Student: The target is S-protein homolog 2, from Brassicaceae.

Target sequence: MDIPKQYLSLFILIIFITTKLSQADHKNDIPVPNDPSSTNSVFPTSKRTVEINNDLGNQLTLLYHCKSKDDDLGNRTLQPGESWSFSFGRQFFGRTLYFCSFSWPNESHSFDIYKDHRDSGGDNKCESDRCVWKIRRNGPCRFNDETKQFDLCYPWNKSLY

Starting binder: MTYVERFKQTNDPQSIAEVRSMVRDYDRDQRRLARGLPPEDDEYEPAERAVIEQFRAALEARQ

Predicted complex (target, then binder):
Amino acid sequence: MDIPKQYLSLFILIIFITTKLSQADHKNDIPVPNDPSSTNSVFPTSKRTVEINNDLGNQLTLLYHCKSKDDDLGNRTLQPGESWSFSFGRQFFGRTLYFCSFSWPNESHSFDIYKDHRDSGGDNKCESDRCVWKIRRNGPCRFNDETKQFDLCYPWNKSLY
Amino acid sequence: MTYVERFKQTNDPQSIAEVRSMVRDYDRDQRRLARGLPPEDDEYEPAERAVIEQFRAALEARQ
């Protein structure tokens, strides 16, 4: 028996879906592989969304690459004024960390764009499930839910050579 | 009831997998720190470490 046509069609569909997902530059969130949501789990889950806005000015395109221990979100670009976001599941005891590199002509920097201790705990946490950042040349600034302004500004991570 | 006590009372495979992952990720980062390498997770507070050890004990008790 030859390879059934249903397997050939399934292979083509899988390739098409895989290609579309891996090449998608979209504003909608993509679930990360370690999403803890489950209807039977004893542990509560919460979703967090990180949004990155290119606020560099001077018509500069932002190049960036974000990852965690479990997920590599790939090399990406934002045109002036554009934004991009991603979501992940936050477990009851999660210590989630996302690290990003950021670059534009003659500049290369990095920043921990999400840290549970800073962004979901303590005095300056995101009060909603959405942490919104503006990427500026001097450093990223996060939306402050108390003041309704992007006044939580941080220096870039130090270079480790 | 604490989350450790709730965990001890369940046979839900997802809850067991979640605790196994939590303990594994914690242990990996402790080994990285001992070698002078940066952790892959955000920092754990002392109270959180104590709760992780309680989860470890509960896992071990399941056999």

Tutor: All structures and binding effects here are model predictions, not experimental findings.

Student: What happens to the binder with p.Tyr3Leu, p.Gln14Ile and p.Met22Val?

Tutor: Predicted binding is about unchanged, so the start remains the running best. In helix 1, Leu3 keeps tyrosine's contact with target Phe43 but loses Pro44 and Phe92. In helix 2, Ile14 gives up target Ser38, while Val22 touches target Phe92 as well as Phe93. Losses and gains may cancel.

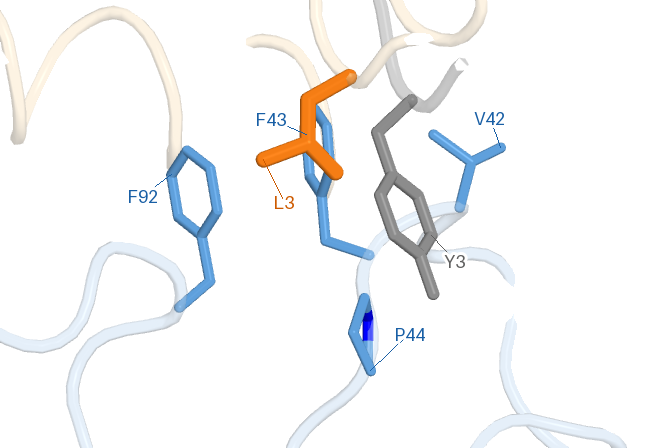
p.Tyr3Leu near target Phe43, Pro44 and Phe92, with the old side chain gray, the new one orange and target residues blue. Throughout, dashed lines are the polar contacts of just the one model drawn; a bond that most other predictions lack is treated as absent in the text.

Student: And p.Asp12His, p.Asp42Trp and p.Glu48Pro?

Tutor: This mutant is computed to be highly unfavorable, with no reliable pose. Binder Asp12 lay against target Asn40, loop residue Asp42 hydrogen-bonded to the backbone of target Asp116 and His117, and Glu48 paired with target Arg95. Tryptophan may crowd that backbone site and proline may disturb helix 3, but the effects cannot be separated.

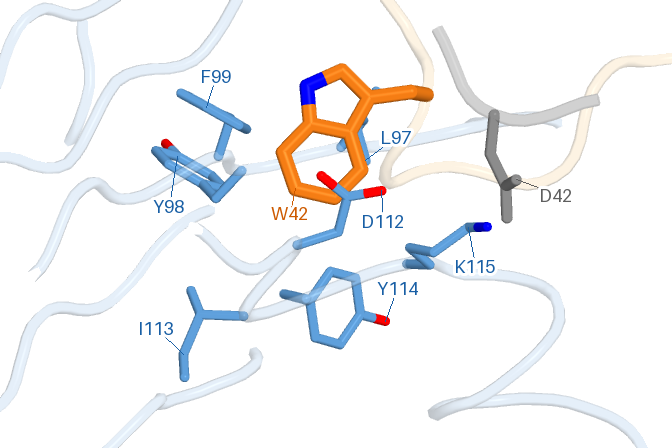
p.Asp42Trp overlaid on the earlier pose, near target Leu97, Phe99 and Lys115.

Student: What about p.Gln14Thr, p.Val19Thr and p.Asp41Tyr?

Tutor: They are expected to hurt, and the placement is uncertain. Binder Gln14 touched target Ser38, Val19 rested on target Phe43, and Asp41 formed a salt bridge with target Lys69. A hydroxyl beside an aromatic ring, or extra bulk in the loop, could be responsible.

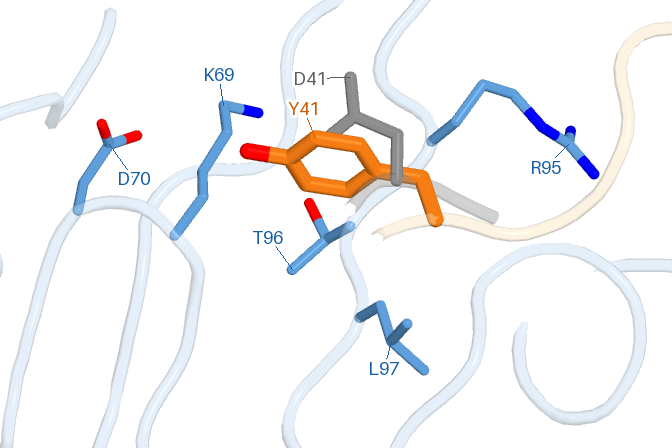
p.Asp41Tyr overlaid on the earlier pose, near target Lys69 and Arg95.

Student: How do p.Thr10Val, p.Asp25Asn and p.Tyr44His fare?

Tutor: The model finds binding about as likely as before. Loop residues Val10 and His44 preserve the contacts with target Val42 and Arg95, respectively. Neutral Asn25 in helix 2 loses the salt bridge to target Lys69, which suggests that pairing is dispensable here.

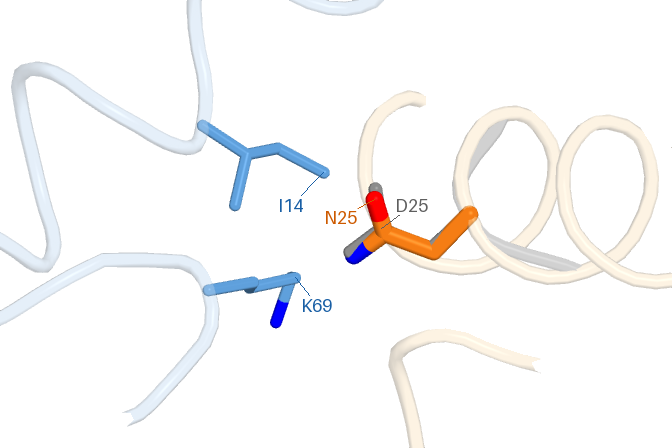
p.Asp25Asn near target Ile14 and Lys69, with the old binder overlaid on the new pose.

Student: What does p.Glu43Pro do?

Tutor: It is computed to be roughly neutral and is not kept. The binder's loop loses the backbone hydrogen bond from Glu43 to target Arg95, while its Ser15 gains one to target Ser41, perhaps in compensation.

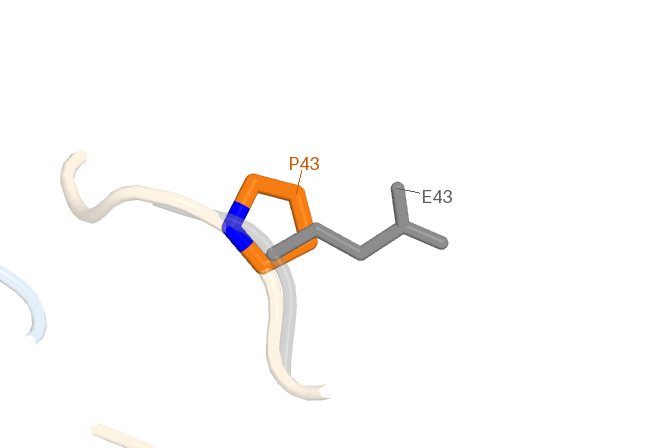
p.Glu43Pro, with no target residue close enough to draw.

Student: And p.Arg6Asn?

Tutor: No real change is predicted. Both side chains only graze target Val42 from helix 1, so the positive charge seems to add little.

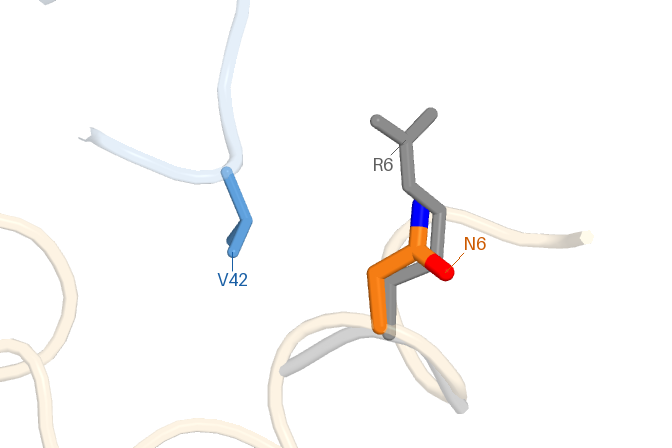
p.Arg6Asn near target Val42, with the old binder overlaid on the new pose.

Student: What of p.Asp12Glu, p.Asp25Gly and p.Ile52Glu?

Tutor: Together they are predicted to destabilize the complex greatly, and no dependable pose emerges. Binder Asp12 and Asp25 met target Asn40 and Lys69, and Ile52 in helix 3 lay against target Phe93. A charge against that ring is a plausible cause, though glycine could also loosen helix 2.

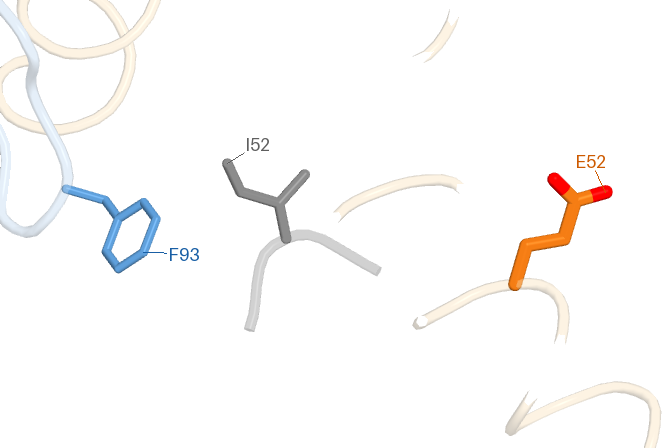
p.Ile52Glu overlaid on the earlier pose, near target Phe93.

Student: Does p.Ala47Glu matter?

Tutor: It is expected neither to help nor to hurt. This helix 3 position makes no lasting target contact with either side chain.

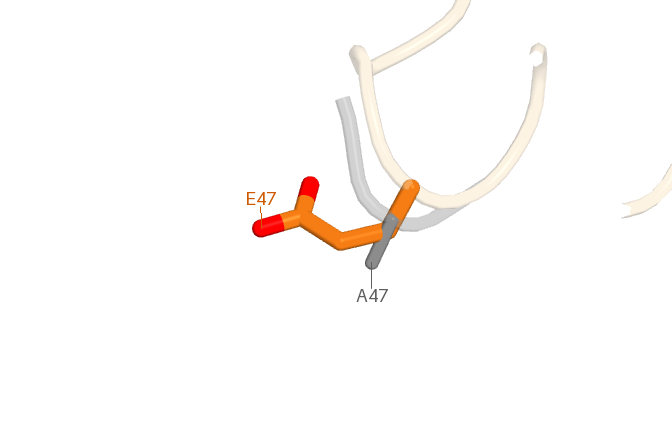
p.Ala47Glu, with no target residue close enough to draw.

Student: How about p.Asp42Glu?

Tutor: Computed binding stays about level. Glutamate retains the hydrogen bonds to the backbone of target Asp116 and His117, so the site appears to accept either acid. It adds a salt bridge to target Arg95, without evident benefit.

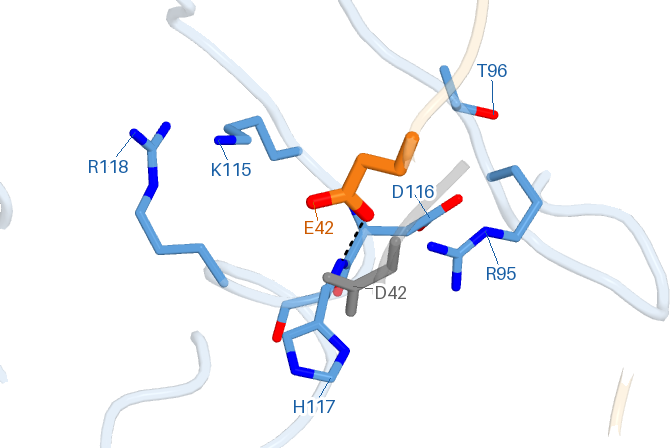
p.Asp42Glu near target Arg95, Lys115, Asp116 and His117.

Student: And p.Tyr3Gln, p.Asp12Ser and p.Gln14Ser?

Tutor: This mutant is less likely to bind, by the model, and its pose is unresolved. Binder Tyr3 covered target Phe43, Pro44 and Phe92, while Asp12 and Gln14 touched target Asn40 and Ser38. Polar glutamine may cover those rings less well than tyrosine or leucine, but the serines could contribute too.

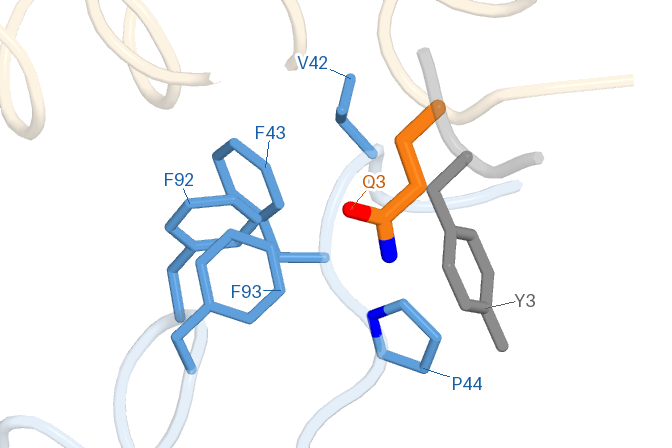
p.Tyr3Gln near target Phe43, Pro44 and Phe92.

Student: What follows from p.Arg6Leu, p.Val19Ala and p.Arg49Gln?

Tutor: Predicted stability is much the same, so the start is still the running best. The pose shifts, yet Ala19 still meets target Phe43, suggesting that a smaller nonpolar group suffices. Leu6 merely brushes target Val42, and position 49 in helix 3 has no steady partner.

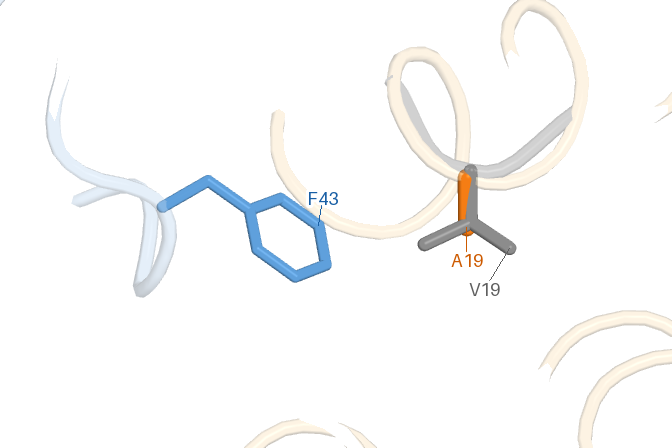
p.Val19Ala near target Phe43, with the old binder overlaid on the new pose.

Student: What about p.Glu40Leu, p.Asp41Thr and p.Phe55Leu?

Tutor: The combination is computed to be highly favorable and becomes the running best. In the loop, Leu40 reaches target Phe99 as well as Lys69, which glutamate already touched. Thr41 stays against target Lys69 and Arg95 without the salt bridge. In helix 3, Leu55 takes over the contact with target Phe43, and as the pose shifts, binder Met22 reaches that ring too. Better nonpolar packing may explain the gain, but no single replacement can take the credit.

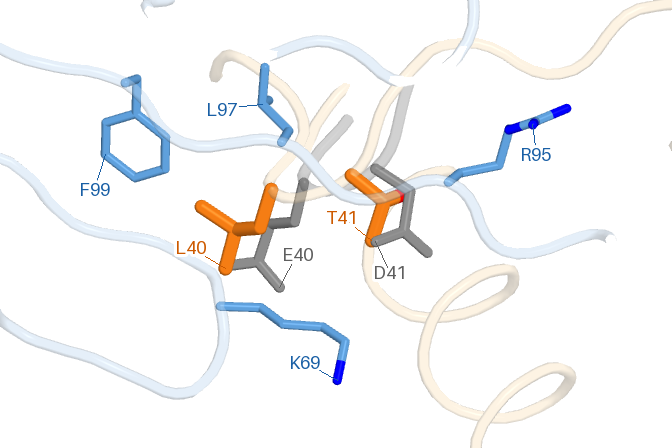
p.Asp41Thr and p.Glu40Leu near target Lys69, Arg95, Leu97 and Phe99.

Student: What does p.Met22Val do on that background?

Tutor: It is expected to hurt badly. Methionine spanned target Phe43 and Phe93, whereas the shorter valine scarcely reaches Phe93, and the pose moves. Valine was tolerated in the first mutant, with other replacements, so methionine's reach may matter chiefly in this newer arrangement.

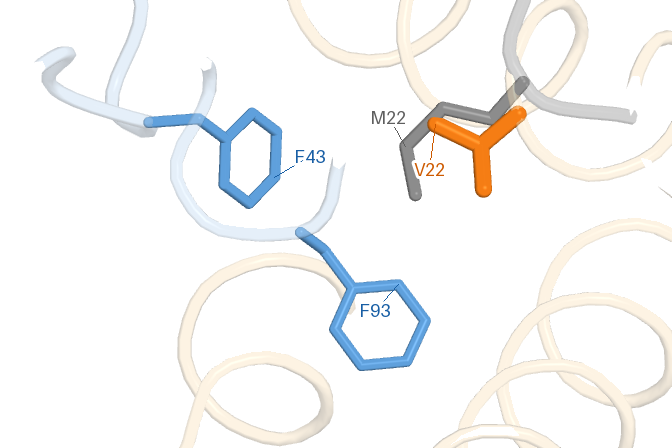
p.Met22Val near target Phe43 and Phe93.

Student: And p.Ser21Gln?

Tutor: It is predicted to stabilize the complex, and joins the running best. Neither residue holds a target contact from this helix 2 position. Binder Glu48 gains contact with target His117 and Leu40 loses target Lys69, but these changes do not clearly explain the result.

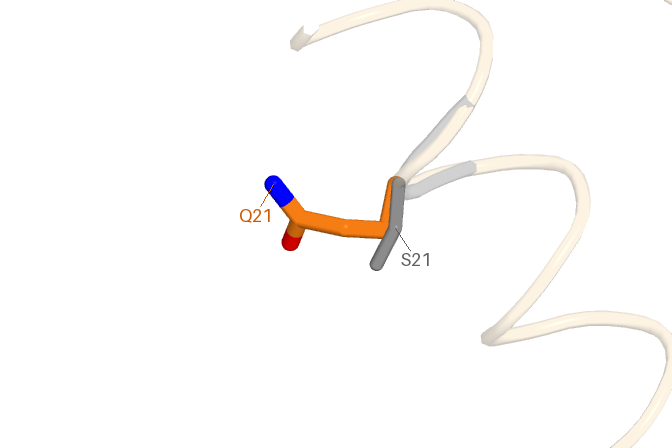
p.Ser21Gln, with the old binder overlaid on the new pose and no target residue close enough to draw.

Student: How does p.Glu43Pro fare in this setting?

Tutor: Now it makes binding more likely, by the model, and is carried forward. This position's backbone hydrogen bond switches from target His117 to Arg95. Binder Asp42 gains a salt bridge to that arginine, and Glu18 a hydrogen bond to target Gln91. Proline may stiffen the altered loop in a useful shape, whereas the original loop showed no benefit.

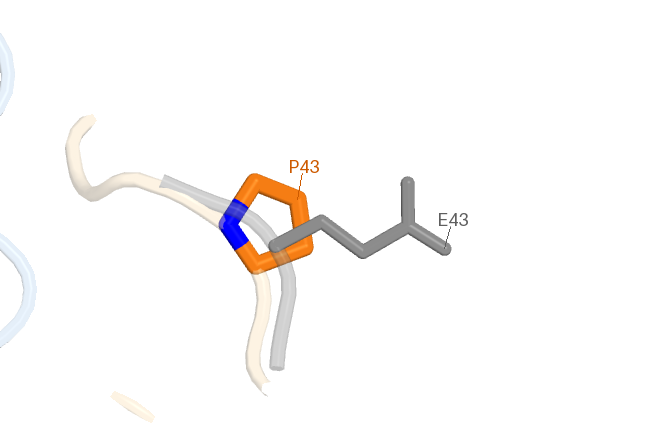
p.Glu43Pro, with the old binder overlaid on the new pose and no target residue close enough to draw.

Student: What about p.Ser15Ile?

Tutor: A large destabilization is predicted, so the running best stands. Serine in helix 2 hydrogen-bonded to the backbone of target Val42. Isoleucine touches target Ser41 and Val42 but has no hydroxyl for that bond, and the pose shifts. The spot seems to need a small polar group.

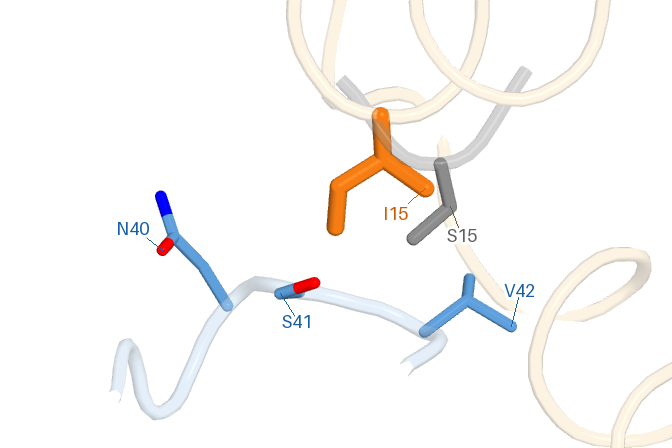
p.Ser15Ile near target Asn40, Ser41 and Val42.

Student: And p.Asp42Ser?

Tutor: It is computed to be strongly unfavorable, with no trustworthy pose, and is dropped. Aspartate paired with target Arg95 and bonded to the backbone of Asp116 and His117. Since glutamate was tolerated earlier, serine probably lacks the charge or reach to anchor the loop.

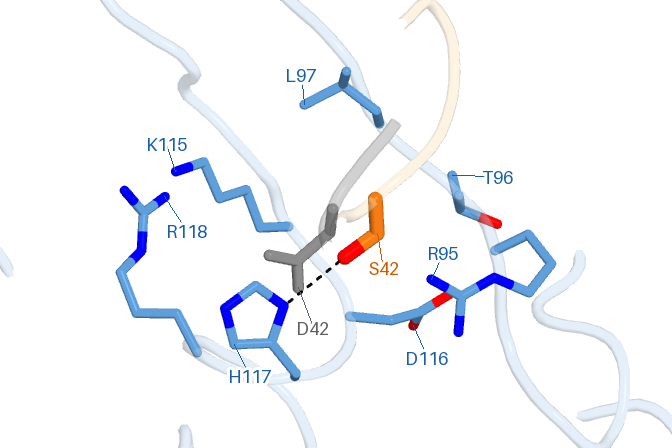
p.Asp42Ser near target Arg95, Lys115, Asp116 and His117.

Student: Which design comes out best overall?

Tutor: The one carrying p.Ser21Gln, p.Glu40Leu, p.Asp41Thr, p.Glu43Pro and p.Phe55Leu. It is predicted to bind far better than the start, with a confidently modelled interface.

Final binder: MTYVERFKQTNDPQSIAEVRQMVRDYDRDQRRLARGLPPLTDPYEPAERAVIEQLRAALEARQ

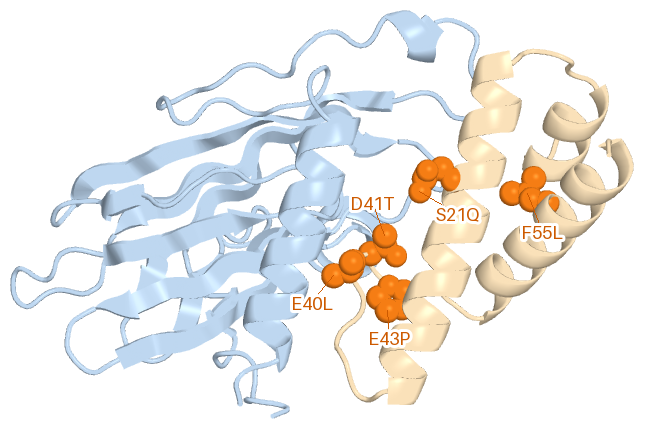
The final complex, with the target pale blue, the binder pale orange and side chains that differ from the start as orange spheres.

Student: What does this target want from a binder?

Tutor: The predictions favor nonpolar cover for target Phe43 and Phe93, supplied by binder Tyr3, Val19, Met22, Val51, Ile52 and Leu55, with a long side chain at 22. They also favor two polar anchors: serine at binder 15 for the backbone of target Val42, and an acid at binder 42 for target Arg95 and the backbone of Asp116 and His117.

Leu40 against target Phe99, Thr41 and Leu55 are favored as a set, and Gln21 and Pro43 help once those are present. Salt bridges to target Lys69 appear optional. Avoid bulk at binder 15, shortening 22 and removing the acid at 42. Polar replacements facing the target's phenylalanines also look risky, though that evidence comes only from combined changes.